The starting design is an antibody Fv set against a Nudix hydrolase domain-containing protein. Its long CDR-H3 lies across an aromatic patch on the target's strands, while loops from both chains meet the target's C-terminal tail.

Target sequence: MPHRISAGALVVNQGRLLLLRHFRQGEYDFWAPPGGGVEGGEELEETARRETFEETGLRIETQQLAYMDELIDSSGRMVKFWFTARLVSGSMALSRNPDPREIISDAGWFAEDDLPEAHVFPAVLRGRFWHDWSRGFESIVRLPLKTSIF

Starting design: VH: QVQLQQSGPRLVRPSQTLSLTCAISGDSVNSDGSYWSWIRQSPSRGLEWLGRTYYKSSWKNDYAVSVKSRITVNPDTSRNQFTLQLNSVTPEDTALYYCARSISHPLVSLAYFNYWGQGTLVTVSS VL: QSALTQPASVSGSPGQSITISCTGTSSVIGDYDNVSWYQQHPDKAPKVLLYEVAYRFSGVSSRFSGSKSGNTASLTISGLQAEDQADYHCSSSLNLYERVFGGGTKLTVL

Predicted structure:
């Protein structure tokens, strides 16, 4: 069973969280923060910064390791690490995304009461995230294991 | 959009092999993240998942335990299709057979069949 | 029979809400959120309504909703309409390699 390690960024600017829309008609429609797989010898924070820039054109500074997320299915296991982050510079540019399987069609900055109606990953973003973020992350929060088949 | 078109014989004699074909348009049978299943439906058992084929670094198969000894699901990249072979059939294999496609995504758990073929009613009878 | 149990039939009048149950074990329903729901009109293939218990597939009306409590998942259809008359199937993971479906529920709109 192959294993994959990913890192992503919970970028909050003026009380709003950065989310990207993954939409392909007849296939899927969901929102998630920027992130992706670790490459080469990257530290996890480097992955989060690189993926955010590749997917959005935004440059960020990672802050705290907030969540560990885990998904297992018949083809493999993925462990994801989520870092809080602040926006440093840049203008939104979704055309930079190099992964042809990830169709990122939209992006936005969302408050807790203004999250998209479509599915938002990870689920904690509709729940305790806003409380956790306001109080800070003294220790990592391990999210429940998710399982799936095909 | 993905479309699945089924073909194959509608009458099979007991002890013979049931063979069905599912032709794919709008996707490739060897696409990473696409999973190609056979599902059948009968009044007594409802919908019943039988097995799948998919490509991930190599061709892989998963089969329902109930039919594992008799089933083969094979891809055909040159014709962009996949097939069902179910050996040693009995009248209890009489059912409406569907091919179906599901996907995976690198970020999230997706577990549903979003495209289905039109269905082929196969009768196993002397 | 199937590892998932659904009522054979349910009925309702236009404008009402109805709920269809899908009961399994902790390993099939209770411990994980792998439930999906399908609508099937006569002589048509099933089509997906919900996945991961409660999330609507793209383009599915907000009249369809899902929930889970213990080992029972539920599909609720609010504002019942004539075109909702169909068979409804739940599905879940039996294990990492196998999918299972419920026996199906025939919904009649009176």
């Amino acid at each position: 069973m192959p294993h994959r390690i990913s890192a992503g960024a919970l970028v909050v600017n003026q009380g709003r969280l950065l989310l990207l829309r993954h939409f392909r008609q007849g296939e899927y429609d969901f929102w998630a923060p920027p992130g992706g797989g670790v490459e080469g010898g990257e530290e996890l924070e480097e992955t989060a910064r690189r993926e955010t820039f590749e997917e959005t054109g935004l440059r960020i500074e990672t802050q705290q390791l907030a969540y560990m997320d885990e998904l297992i299915d018949s083809s493999g296991r993925m462990v994801k690490f989520w870092f809080t982050a602040r926006l440093v510079s840049g203008s939104m540019a979704l055309s930079r995304n190099p992964d042809p399987r990830e169709i990122i069609s939209d992006a936005g900055w969302f408050a807790e009461d203004d999250l998209p109606e479509a599915h938002v990953f990870p689920a904690v973003l509709r729940g305790r995230f806003w409380h956790d973020w306001s109080r800070g992350f003294e220790s990592i929060v391990r999210l429940p294991l998710k399982t799936s088949i095909f | 959009q993905v479309q699945l078109q089924q073909s194959g014989p509608r009458l099979v004699r007991p002890s013979q092999t049931l063979s069905l074909t599912c032709a794919i348009s709008g996707d490739s049978v060897n696409s990473d993240g696409s999973y190609w299943s056979w599902i059948r439906q009968s009044p007594s058992r409802g919908l019943e998942w039988l097995g799948r084929t998919y490509y991930k670094s190599s061709w892989k198969n998963d089969y329902a335990v109930s039919v594992k000894s008799r089933i083969t699901v094979n891809p055909d990249t040159s014709r962009n299709q996949f097939t069902l072979q179910l050996n040693s059939v009995t009248p209890e294999d009489t059912a409406l057979y569907y091919c179906a496609r599901s996907i995976s995504h690198p970020l999230v758990s997706l577990a549903y069949f979003n495209y289905w073929g039109q269905g082929t009613l196969v009768t196993v009878s002397s | 029979q199937s590892a998932l149990t659904q009522p054979a039939s349910v009925s309702g009048s236009p404008g009402q809400s109805i709920t269809i149950s899908c009961t399994g074990t902790s390993s099939v329903i209770g411990d994980y959120d792998n439930v999906s729901w399908y609508q099937q009109h006569p002589d048509k293939a099933p089509k997906v309504l919900l996945y991961e218990v409660a999330y609507r597939f793209s383009g599915v009306s907000s009249r369809f909703s899902g929930s889970k409590s213990g080992n029972t998942a539920s599909l609720t259809i609010s504002g019942l309409q004539a075109e909702d008359q169909a068979d409804y199937h739940c599905s879940s993971s039996l294990n990492l390699y196998e999918r299972v479906f419920g026996g199906g529920t025939k919904l009649t709109v009176l």

All structures and binding outcomes here are computational estimates, and none has been measured. Numbering is sequential along each chain. Binder residues are labelled heavy-chain or light-chain, and the parent sequence is the best design so far.

Heavy-chain D32A and Y35V with light-chain N34G and Y51D give a far poorer predicted binder than the start. The original residues provide, respectively, a salt bridge to target R101, packing against target F150, and hydrogen bonds to target T147 and H119. The mutant cannot be placed reliably, so these losses cannot be weighed separately.

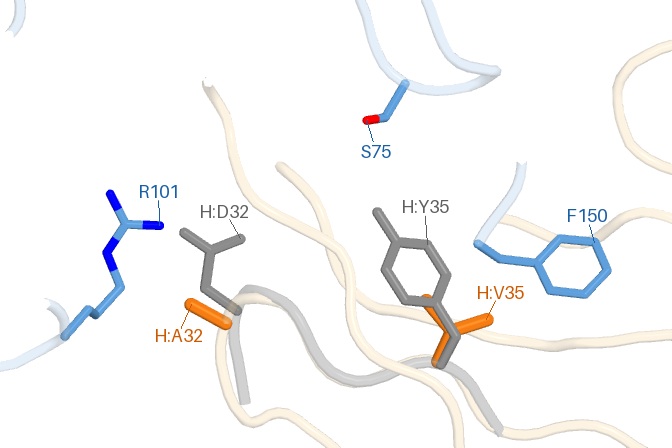
Heavy-chain D32A and Y35V are overlaid on the parent pose near target S75, R101 and F150, with old side chains gray, new ones orange and target residues blue. In every panel, a dashed line is a polar contact in that particular model; the discussion ignores those that don't recur across predictions.

Heavy-chain S109P, N114M and Y115H are predicted to strengthen binding, and all three enter the parent sequence. Proline rests against target S148, giving up serine's hydrogen bond there and its contact with target L71. Methionine trades a hydrogen bond to the target G26 backbone for packing against target E27, while histidine only grazes both. New contacts from heavy-chain S104 and A111 to the tail suggest that the loop settles differently, although several others to target F150 disappear.

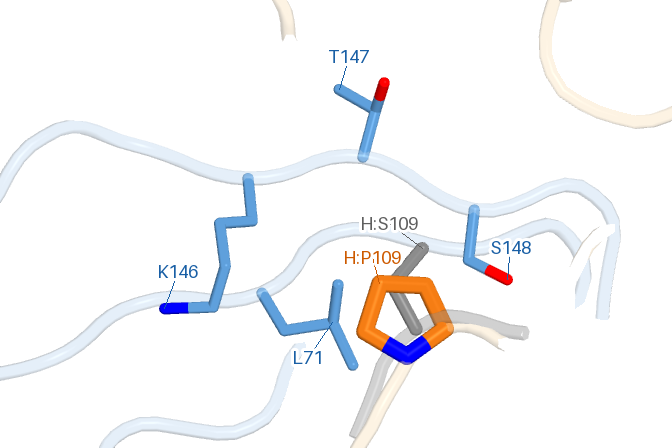
Heavy-chain S109P is shown beside target L71 and S148.

With heavy-chain Y54F, K60Y and I103V, computed binding goes down, and the parent sequence stands. The first two positions have little or no contact before or after. The shorter valine keeps target E27 but no longer reaches target Y28, a loss whose effect is not isolated here.

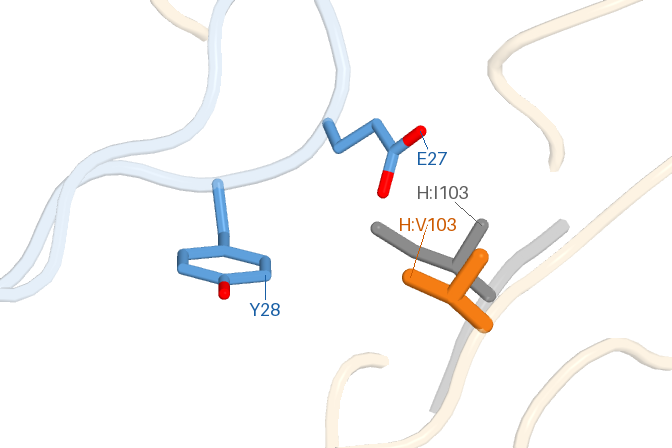
Heavy-chain I103V is shown with target E27 and Y28.

Heavy-chain I103V, P106G and P109V with light-chain R99L make a better predicted binder, which becomes the parent sequence. Heavy-chain V103 again loses target Y28, so that loss is compatible with improvement. Glycine gives up proline's contact with target E102, while heavy-chain V109 stays against target S148. Removing two prolines may relax the loop, and leucine may suit nonpolar target I149 better than charged arginine does. Heavy-chain Y35 also gains a hydrogen bond to target S74.

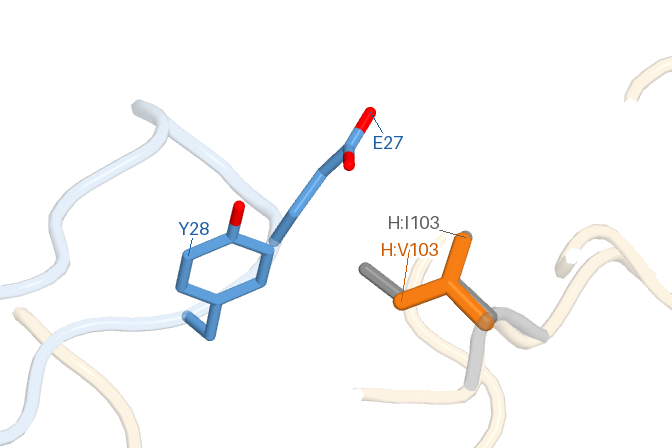
Target E27 and Y28 appear beside heavy-chain I103V.

Heavy-chain H105L and L107Y leave computed binding about level and are not retained. Leucine takes over histidine's packing against target Y28 and F30. Tyrosine touches a broader surface and hydrogen-bonds to the backbone of target D69 and V79, but bonds to target S74 and S75 vanish elsewhere, perhaps offsetting the gain.

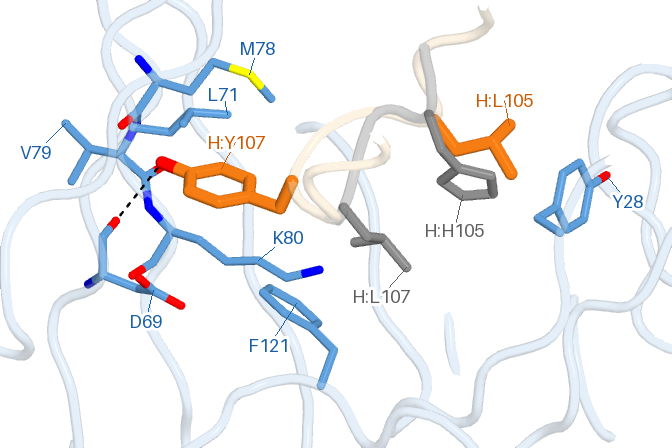
Heavy-chain H105L and L107Y are shown among target Y28, D69, V79 and F121.

Heavy-chain L107W and L110G with light-chain N34P are predicted to weaken binding greatly. Tryptophan covers much the same surface as the preceding tyrosine, but glycine removes the side chain that meets target Y28. Proline, lacking asparagine's amide group, loses the hydrogen bonds to target T147. These losses may outweigh the added aromatic packing.

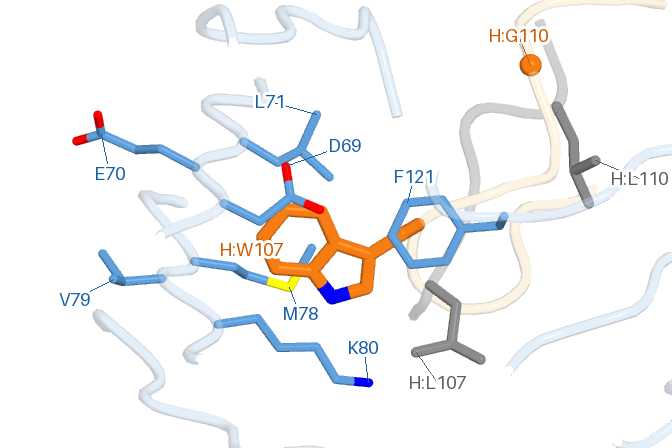
Heavy-chain L107W and L110G appear with target L71, M78, K80 and F121.

Computed binding goes up with heavy-chain Y35R and light-chain A54K, and both are carried forward. Where tyrosine bonds to target S74 and leans on target F150, arginine hydrogen-bonds to both target S74 and S75. Its long side chain and multiple donors plausibly suit this polar loop. The lysine makes no stable contact, though an indirect contribution cannot be excluded.

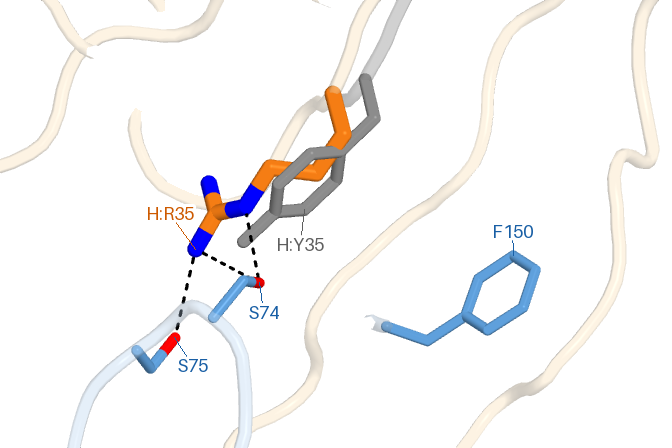
Heavy-chain Y35R is shown near target S74, S75 and F150.

The mutant carrying heavy-chain D32Q, R35Y and Y112L is a much poorer predicted binder than the new parent sequence. Neutral glutamine loses the salt bridge to target R101, and the restored tyrosine leaves the serine loop for target F150. Leucine drops the hydrogen bond to the target E27 backbone, so polar interactions disappear at every substituted site.

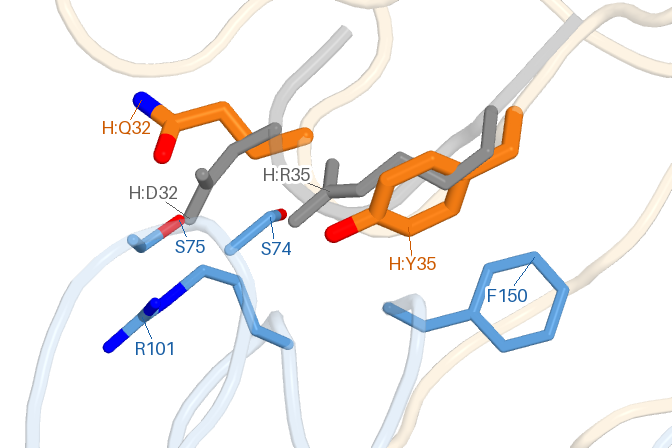
Heavy-chain D32Q and R35Y appear with target S74, S75, R101 and F150.

Heavy-chain S102G, S104Y, A111F and Y112I send computed binding sharply down. The new aromatic rings lie against the tail, but glycine loses target F150, and hydrogen bonds to target S75 and the E27 backbone disappear. Heavy-chain R35 also leaves the serine loop, suggesting that the extra bulk displaces neighbouring side chains.

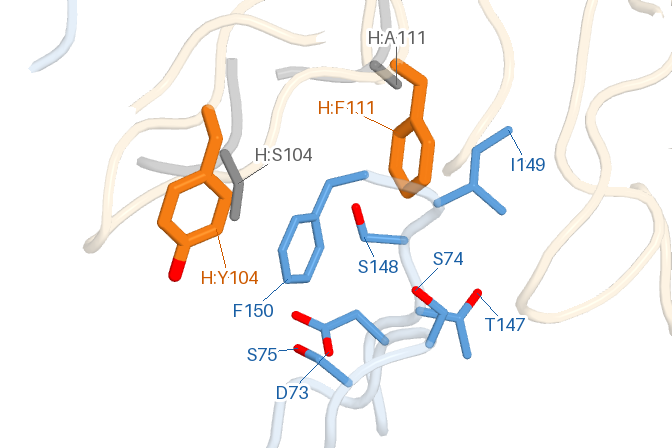
Heavy-chain S104Y and A111F are shown with target S75 and T147 through F150.

Together, heavy-chain Y54D and Y112R are predicted to weaken binding substantially. Aspartate loses tyrosine's packing and backbone hydrogen bond at target S74. Arginine preserves the bond to the target E27 backbone, yet the Fv shifts, and heavy-chain R35 pairs with target D73. Preserving that backbone bond therefore seems insufficient on its own.

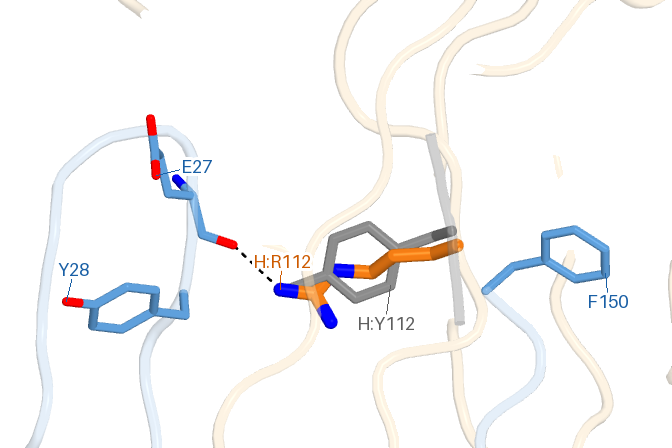
Heavy-chain Y112R appears beside target E27, Y28 and F150.

Combining heavy-chain R35A with light-chain Y32N, N34P and E52K yields a far poorer predicted binder. No dependable pose emerges, so the new contacts are unknown. The replaced residues engage target S74, S75, T147 and K146, and the charge reversal would probably turn the salt bridge with target K146 into repulsion.

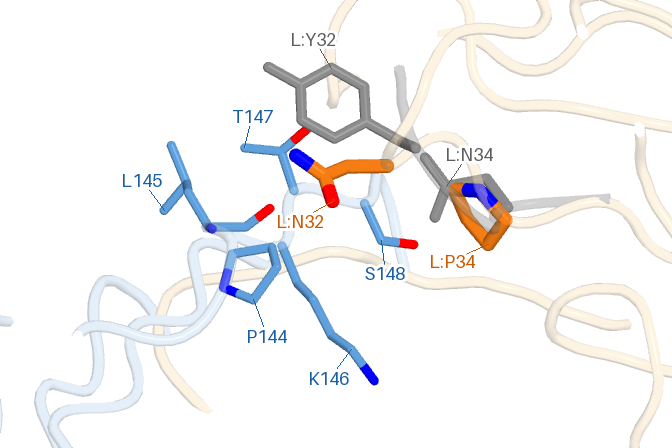
Light-chain Y32N and N34P are overlaid on the parent pose beside target P144 through S148.

With heavy-chain D32N and Y54N plus light-chain F57M, computed binding goes down steeply. Heavy-chain N32 still touches target R101 but cannot pair with its charge. Heavy-chain N54 loses target S74, and methionine only brushes target G26 and E27, where phenylalanine sits closely. Both the lost charge and the missing rings may matter.

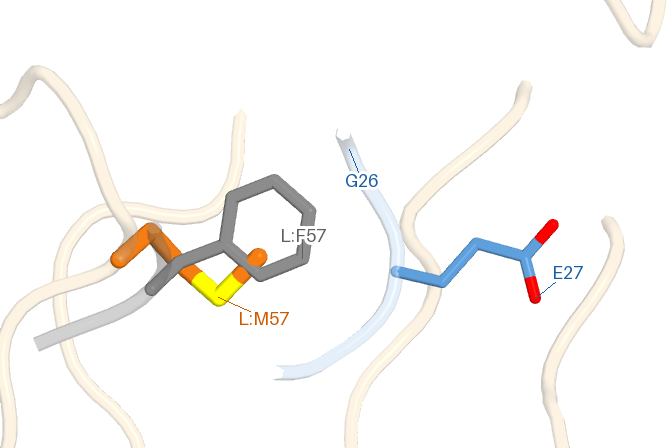
Light-chain F57M is shown with target G26 and E27.

Heavy-chain H105Y with light-chain L96I makes little difference to predicted binding, and the parent sequence is kept. Tyrosine maintains packing against target Y28 and F30 and adds a hydrogen bond to target H22. Isoleucine keeps target I72 while exchanging target T147 for D73 and S74. Heavy-chain R35 loses its serine contacts, but new bonds from heavy-chain R52 and Y54 to target S74 may compensate.

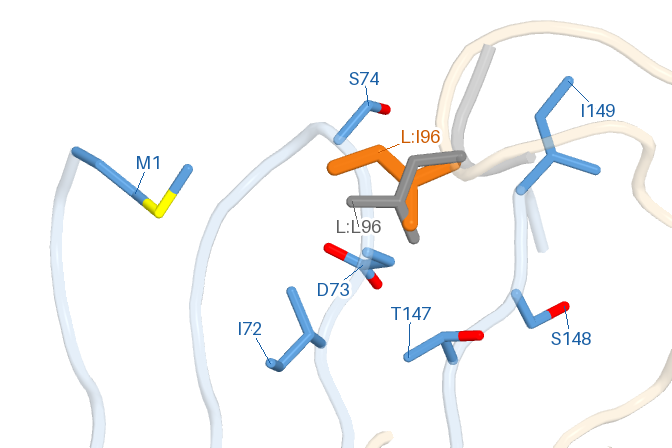
Light-chain L96I appears among target I72, D73, S74 and T147.

Heavy-chain L107Y with light-chain F57L and L96V is predicted to weaken binding markedly. This time tyrosine leaves target F30, K80 and F121 for target G36, G37 and M78. The smaller light-chain residues lose target G26, E27 and T147. Because the same tyrosine is tolerated in an earlier mutant, its different placement or the light-chain losses are likelier causes than its size alone.

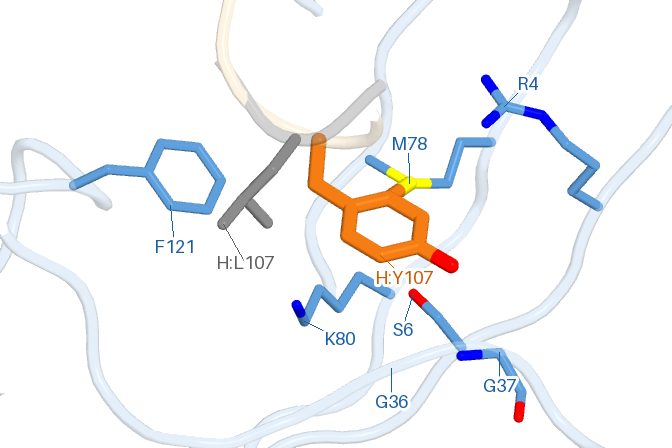
Heavy-chain L107Y is shown with target G36, G37, M78, K80 and F121.

A mutant with heavy-chain R52K and V108T plus light-chain Y51H and S93F is a much poorer predicted binder. Lysine keeps the bond to the target I149 backbone, but threonine and histidine both lose target H119. Phenylalanine spreads along the tail at the cost of serine's hydrogen bonds to target S148 and I149, and heavy-chain R35 loses the serine loop. The added packing apparently cannot make up for these losses.

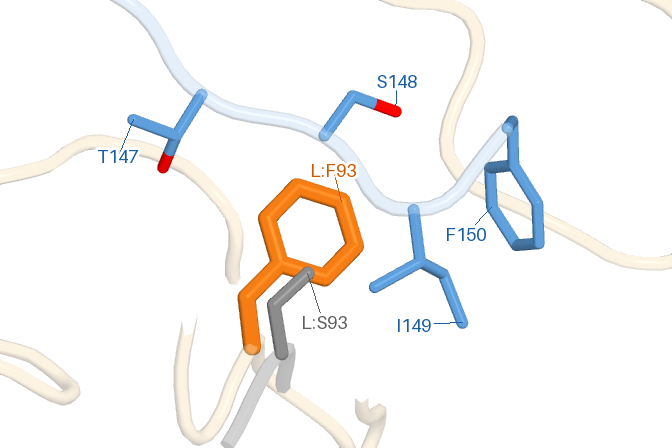
Light-chain S93F appears beside target T147 through F150.

The best design overall carries heavy-chain Y35R, I103V, P106G, S109V, N114M and Y115H with light-chain A54K and R99L. It is a far better predicted binder than the start, and its interface is modelled with confidence.

Final design: VH: QVQLQQSGPRLVRPSQTLSLTCAISGDSVNSDGSRWSWIRQSPSRGLEWLGRTYYKSSWKNDYAVSVKSRITVNPDTSRNQFTLQLNSVTPEDTALYYCARSVSHGLVVLAYFMHWGQGTLVTVSS VL: QSALTQPASVSGSPGQSITISCTGTSSVIGDYDNVSWYQQHPDKAPKVLLYEVKYRFSGVSSRFSGSKSGNTASLTISGLQAEDQADYHCSSSLNLYELVFGGGTKLTVL

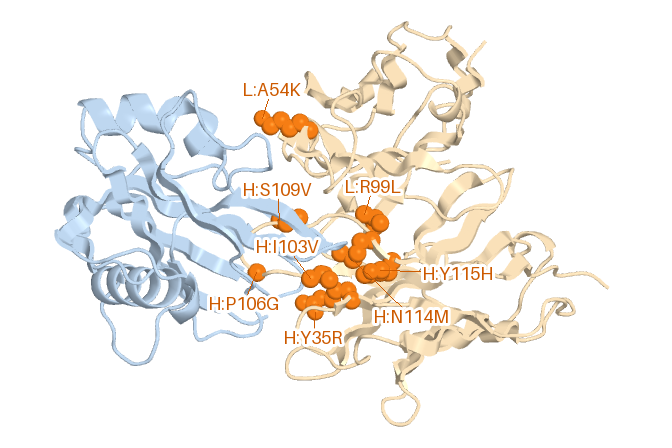
The final complex shows the target in pale blue and the binder in pale orange, with side chains that differ from the start as orange spheres.

The predictions favor a nonpolar centre bordered by specific polar contacts, although every mutant combines substitutions, so individual preferences remain inferences. Heavy-chain L107, V108 and L110 cover target Y28, F30 and F121, while heavy-chain position 105 appears to accept histidine, leucine or tyrosine. The tail suits modest aliphatic residues at heavy-chain 109 and 111 and light-chain 99, with hydrogen bonds from light-chain N34 and S93. Target S74 and S75 favor hydrogen-bonding partners such as heavy-chain R35 and Y54.

Around this centre, the favored designs keep acidic heavy-chain D32 and light-chain E52 opposite target R101 and K146. They also keep aromatic heavy-chain Y112 and light-chain F57 at target E27, and light-chain Y51 at target H119. The predictions disfavor combinations that remove these charges or rings, put proline at light-chain 34, or crowd the tail with bulky side chains at the expense of hydrogen bonds.